# Fitting a nanobody to Aerococcus cysteine desulfurase

How can a binder cover greasy side chains without stranding the charges beside them? This site on cysteine desulfurase from Aerococcus mixes aromatic rings, which favor burial, with acids and lysines, which need polar partners once water is displaced.

Target sequence: MAYPKTAKLPGGAKVYQLHPDCKKYSLRDYHFAETKSGNFQYDQEVKPDFASARSVRLKITVDKELTGLKMNVTNQKGLKTVNVFKSDGMADFVEALDFILADMEKYQIIQVVSD

Starting nanobody: EVQLLESGGGEVQPGGSLRLSCAASGFTLSSYFMSWYRQAPGKQREWVSTISLGGVTMYAESVKGRFTISRDNAKNTLYLQMSSLRAEDTAVYYCAASKGLWGLSPSGSSSGYDYWGQGTLVTVKP

Numbering runs sequentially along each chain, not by an antibody scheme. All structures and binding outcomes here come from computation, and none has been measured.

The target offers helical residues, including Y30, F99, I100, D103, K106 and Y107, strand residues such as H31, Q44 and E45, and a loop from K47 to F50. The nanobody meets them with its framework and three binding loops, CDR1 to CDR3. Each mutant is compared with the working design, the best one so far.

## L53->K/S107->F

What do lysine in CDR2 and phenylalanine in CDR3 do?

They are predicted to diminish binding sharply. Binder L53 rests against target Y30 and Y107, while S107 has no lasting contact. The mutant cannot be placed reliably, so the cost of putting a charge beside those rings is only an inference.

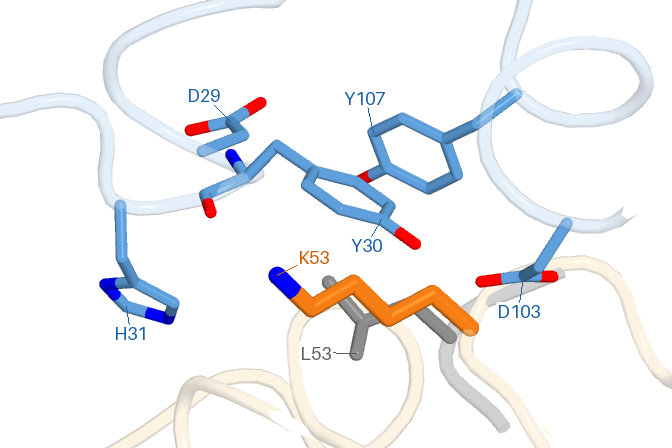
L53->K, with the old side chain gray, the new one orange, and target residues including Y30 and Y107 blue. Each close-up shows one of several predicted models, with close polar atoms joined by dashes; the text follows the consensus of the predictions, so the two can differ.

## K99->T/P106->S

How do two small hydroxyl side chains fare in CDR3?

Predicted binding is about the same, and neither edit is kept. Binder T99 touches target H31 as lysine does, suggesting that this contact needs no positive charge. New hydrogen bonds, from binder S106 to target E45 and from the L53 backbone to target D103, bring no evident net gain.

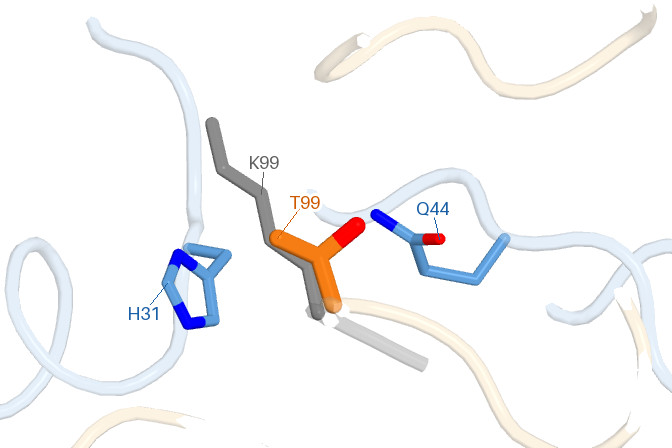
K99->T beside target H31 and Q44.

## G54->K/S105->R

What if CDR2 and CDR3 each gain a positive charge?

This is expected to hurt badly. The backbone of binder G54 hydrogen-bonds to target D103 and K106, whereas S105 has no regular partner. No dependable pose emerges for the mutant. Crowding or repulsion near target K106 is plausible, although the arginine may also be responsible.

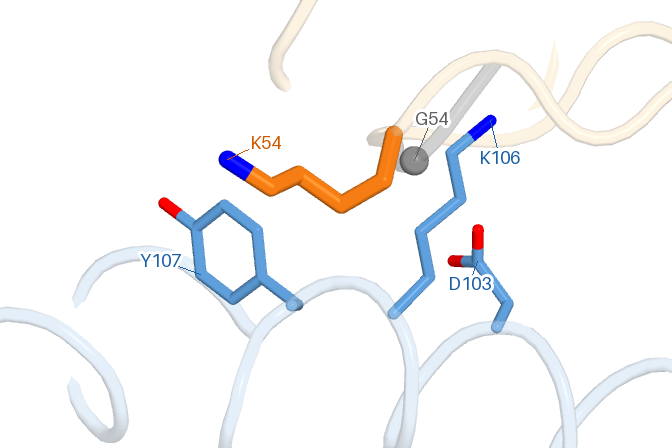
G54->K with target D103, K106 and Y107.

## L101->W/W102->Y

What comes of enlarging one CDR3 residue and shrinking its neighbor?

Binding is predicted to diminish. Binder W101 covers the same target residues as leucine: A96, F99 and I100. Meanwhile, Y102 retains only K47 of the target's K47 to F50 stretch that tryptophan spans. Extra bulk without new partners, reduced loop coverage or both could explain the decline.

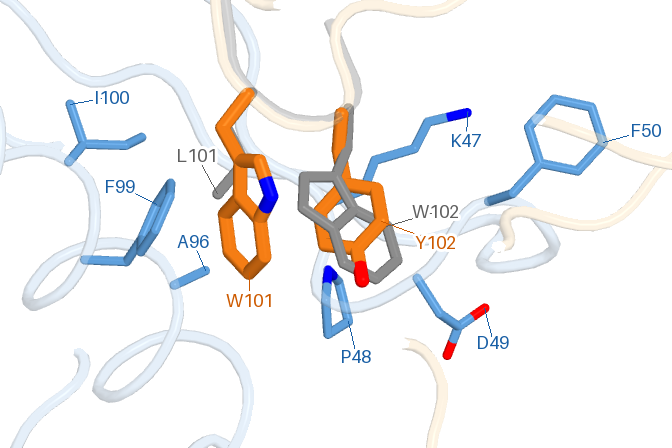
L101->W/W102->Y with the target's K47 to F50 loop, A96, F99 and I100.

## S31->T/Y32->L

How does CDR1 respond to two branched side chains?

The pair is expected to hurt. Binder S31 makes a backbone hydrogen bond to target H31, and Y32 has no consistent contact. The mutant's placement is uncertain, so contacts offer no explanation, though an altered loop shape is possible.

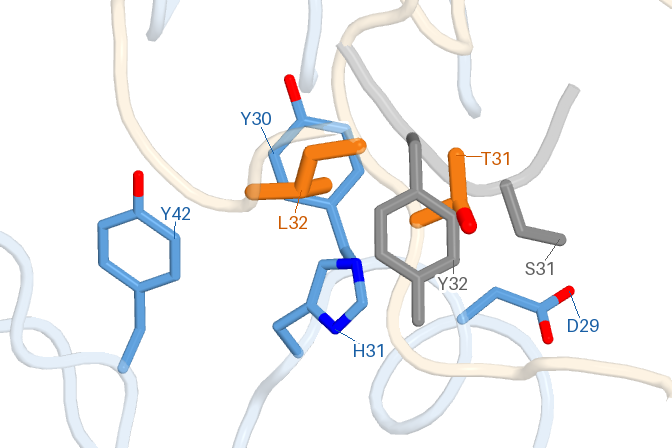
S31->T/Y32->L near target D29, Y30, H31 and Y42.

## S31->N/T57->I

And asparagine in CDR1 with isoleucine in CDR2?

Predicted binding hardly moves, so the working design stays. Binder N31 preserves the bond to target H31, as a backbone interaction can when a side chain changes. T57 only grazes target F99, so little is lost when I57 finds no steady partner.

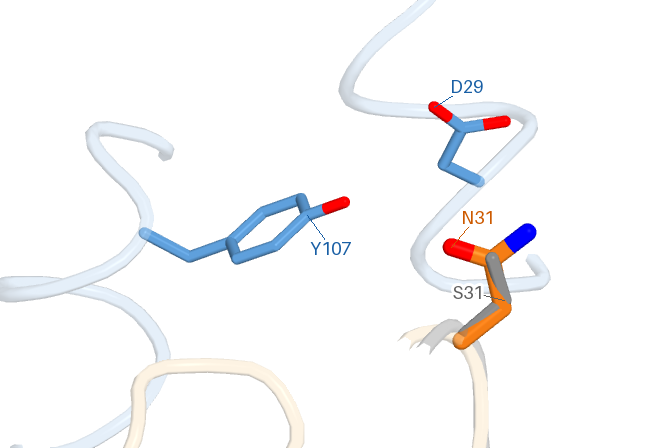
S31->N with target D29 and Y107.

## Y32->R/F33->H

What happens when two CDR1 aromatics become more polar?

A large drop in binding is predicted. Binder F33 lies against target F99, Y32 has no stable contact, and the mutant lacks a trustworthy pose. Histidine may be a poorer partner for that nonpolar ring, but its effect cannot be separated from the arginine's.

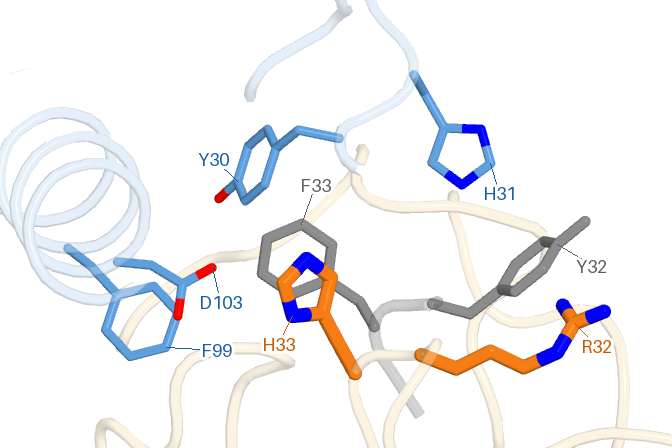
Y32->R/F33->H among target Y30, H31, F99 and D103.

## V56->N/W102->V

What follows from an amide in CDR2 and a smaller residue in CDR3?

Binding is expected to stay about level, and the edits are dropped. Binder N56 keeps valine's contact with target F99 and adds a hydrogen bond to D103. Binder V102 leaves the K47 to F50 loop for target E45. A gain may offset a loss, or the tryptophan may simply be dispensable.

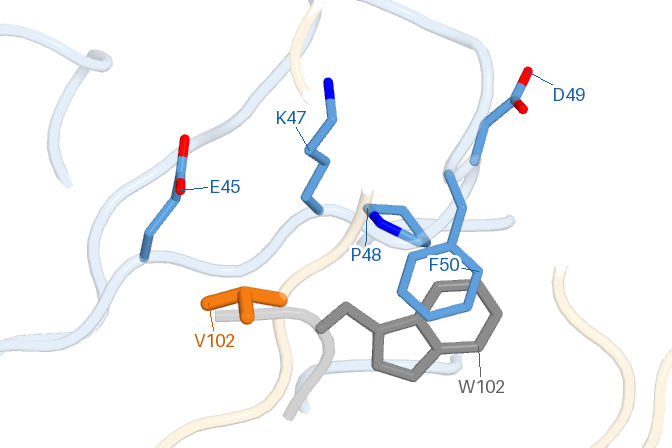
W102->V with target E45 and the K47 to F50 loop.

## S52->H/W102->H

How does histidine fare in both CDR2 and CDR3?

The combination is expected to hurt severely. Binder S52 touches target F99 and hydrogen-bonds to D103, while W102 lies along the target's loop. Neither histidine can be positioned with confidence. Since the valine mutant tolerates losing W102, suspicion leans toward H52, without proof.

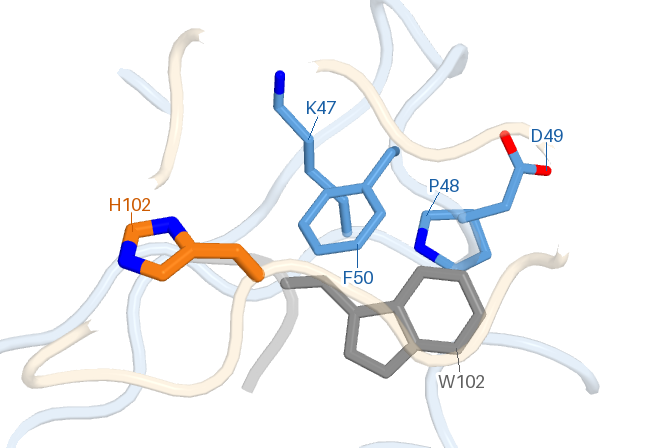
W102->H beside target K47, P48, D49 and F50.

## G54->Y/K99->S

What about a ring in CDR2 and a shorter side chain in CDR3?

Together they are predicted to diminish binding. Binder Y54 keeps the backbone bond to target D103, loses the one to K106, and leans on K106 and Y107. Binder S99 still meets target H31. The added packing makes this result hard to explain from contacts, though tyrosine may be too bulky here.

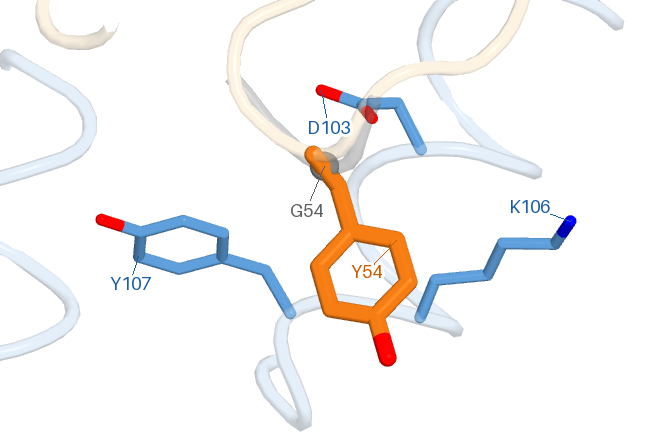
G54->Y alongside target D103, K106 and Y107.

## G54->A/G100->S

What if a glycine in CDR2 and another in CDR3 gain small side chains?

This is expected to help, and the mutant becomes the working design. Like tyrosine, binder A54 retains the backbone bond to target D103 and trades the K106 bond for packing against K106 and Y107, but it does so with just a methyl group.

Where binder G100 merely brushes target Y42 and Q44, S100 sits against Q44 and hydrogen-bonds to the E45 backbone. Replacing glycines may also steady the loops. Either edit could account for the gain.

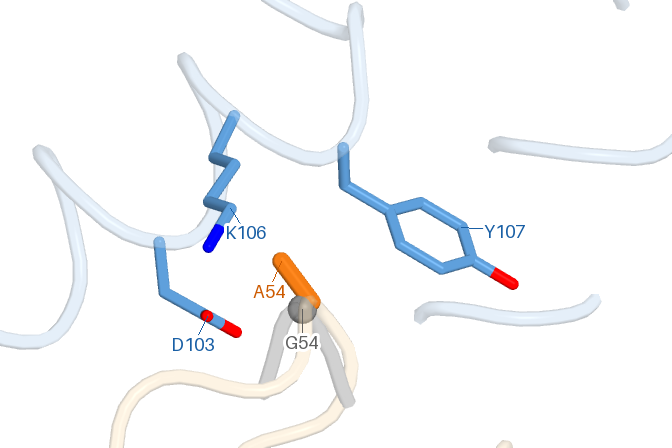
G54->A next to target D103, K106 and Y107.

## S52->F/P106->S

What results from adding a CDR2 phenylalanine and replacing a CDR3 proline?

The pair is predicted to boost binding, and both edits carry forward. Binder F52 gives up serine's hydrogen bond to target D103 but contacts I100 as well as F99 and D103. The pose shifts: the backbones of binder G55 and V56 now bond to D103, and V56 also presses against it. Binder Y32 loses contact with target H31, F33 with F99, and S100 loses its bond to E45.

Plausibly, the ring covers the greasy patch while the backbone satisfies the acid. Binder P106 only skims target F50 and S106 has no persistent contact, which points toward F52 without isolating it.

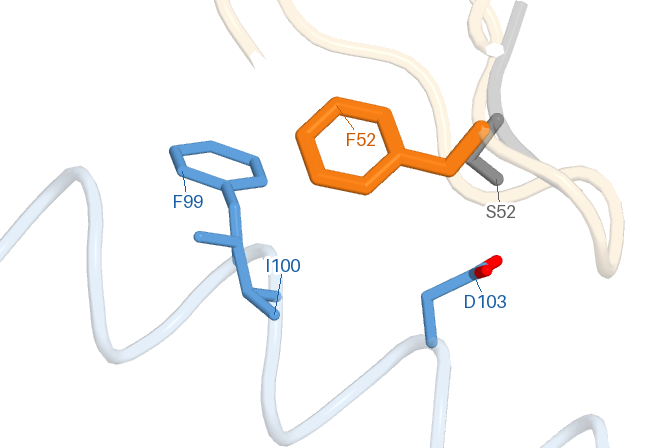
S52->F with target F99, I100 and D103.

## S31->Y/Y113->N

What if CDR1 gains a tyrosine and CDR3 loses one?

The change is expected to help, so both edits join the working design. Binder Y31 keeps serine's backbone bond to target H31, and position 113 has no steady partner before or after. Elsewhere, binder F33 reaches target Y30 and the L101 backbone bonds to Q44, while W102 loses a bond to the K47 backbone. The edited residues' own contacts do not explain the gain, which may be indirect.

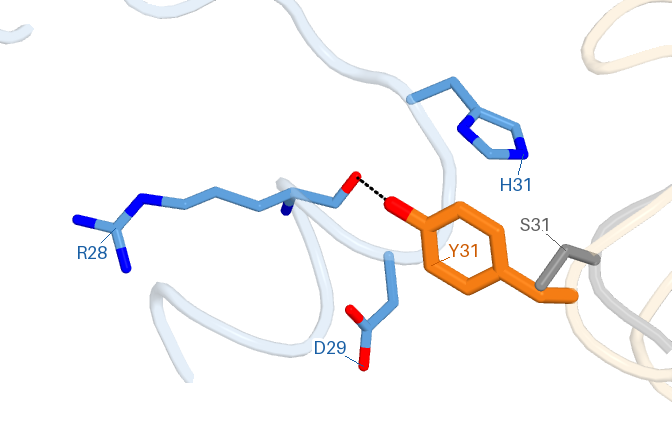
S31->Y near target R28, D29 and H31.

## Y31->S/A54->G

What does restoring the original residues at these CDR1 and CDR2 positions do?

It is predicted to diminish binding, so Y31 and A54 stay. The backbone bonds to target H31 and D103 survive, but glycine lacks alanine's packing against D103, K106 and Y107. Binder L101 also loses its bond to target Q44, and L104 its contact with E45. This fits a useful methyl group at 54, though either reversal could matter.

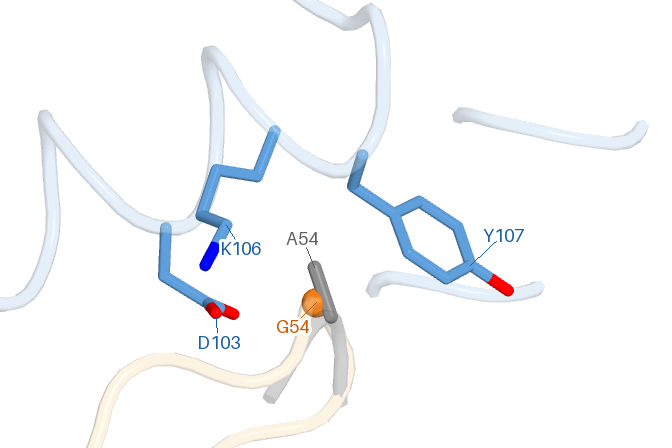
A54->G with target D103, K106 and Y107.

## Y31->S/K99->R

And serine in CDR1 paired with arginine in CDR3?

The mutant is expected to hurt binding and is set aside. Both positions keep their contacts with target H31, while binder V56 loses touch with target A102. Two declines sharing Y31->S suggest that the tyrosine contributes, although neither tests it alone.

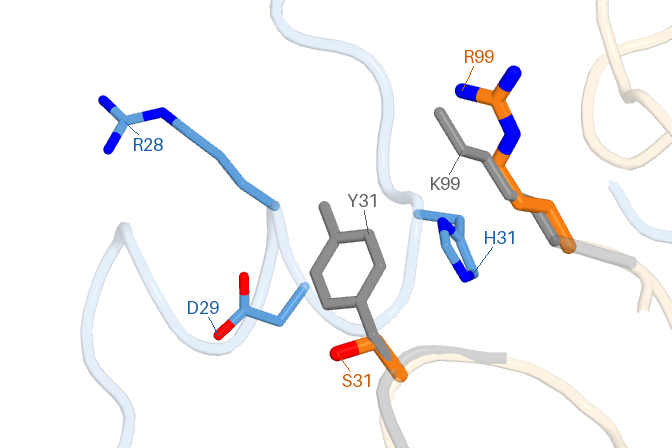
Y31->S/K99->R beside target R28, D29 and H31.

## F52->H/L104->W

How do histidine in CDR2 and tryptophan in CDR3 fare together?

Predicted binding falls steeply, and the working design stands. Binder F52 covers target F99, I100 and D103, and L104 meets E45 and K47, but the mutant has no reliable pose. Both H52 mutants do poorly although phenylalanine fits, suggesting trouble with polarity more than size. The bulky W104 could also contribute.

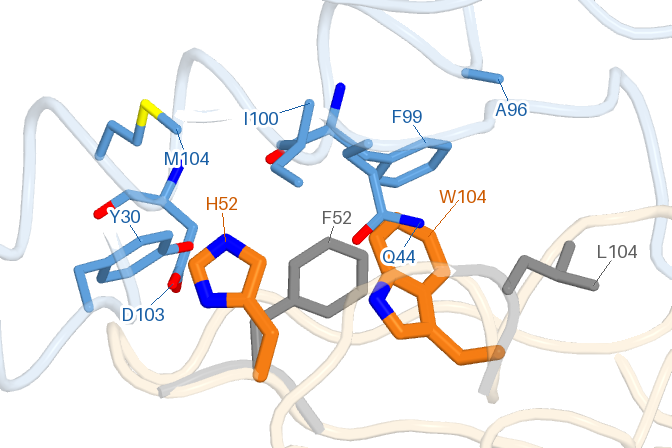
F52->H/L104->W laid onto the working design's pose, with target residues including Q44, F99, I100 and D103.

## Which design comes out ahead?

The overall best carries S31->Y/S52->F/G54->A/G100->S/P106->S/Y113->N. It is predicted to bind far better than the start, and its interface is modelled with confidence.

Final sequence: EVQLLESGGGEVQPGGSLRLSCAASGFTLSYYFMSWYRQAPGKQREWVSTIFLAGVTMYAESVKGRFTISRDNAKNTLYLQMSSLRAEDTAVYYCAASKSLWGLSSSGSSSGNDYWGQGTLVTVKP

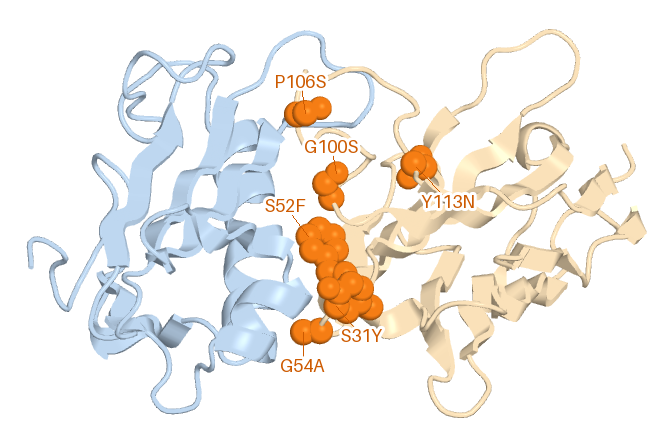
The whole final complex, with the target pale blue, the binder pale orange and side chains that differ from the start as orange spheres.

## What does this target want from a binder?

The predictions favor nonpolar cover for the target's helical patch, combined with backbone hydrogen bonds to D103 from binder residues 53 to 56. The favored CDR2 has phenylalanine at 52 against target F99 and I100, leucine at 53 against Y30 and Y107, and a small alanine at 54 against K106 and Y107. Binder F33, V56 and M58 extend that cover.

Around this core, the predictions lean toward tyrosine at binder position 31, whose backbone bonds to target H31, and serine at 100. Framework Y37 and W47 join W102 around target F50, and L104 lies against E45 and K47. The CDR3 backbone bonds to target Q44 through L101 and to R57 through S105 and S106. Binder positions 56, 99 and 102 appear to tolerate some variation.

The predictions argue against histidine at binder positions 33 or 52, lysine at 53, and large side chains at 54. Because every edit is tested with a partner, these preferences for single positions remain inferences.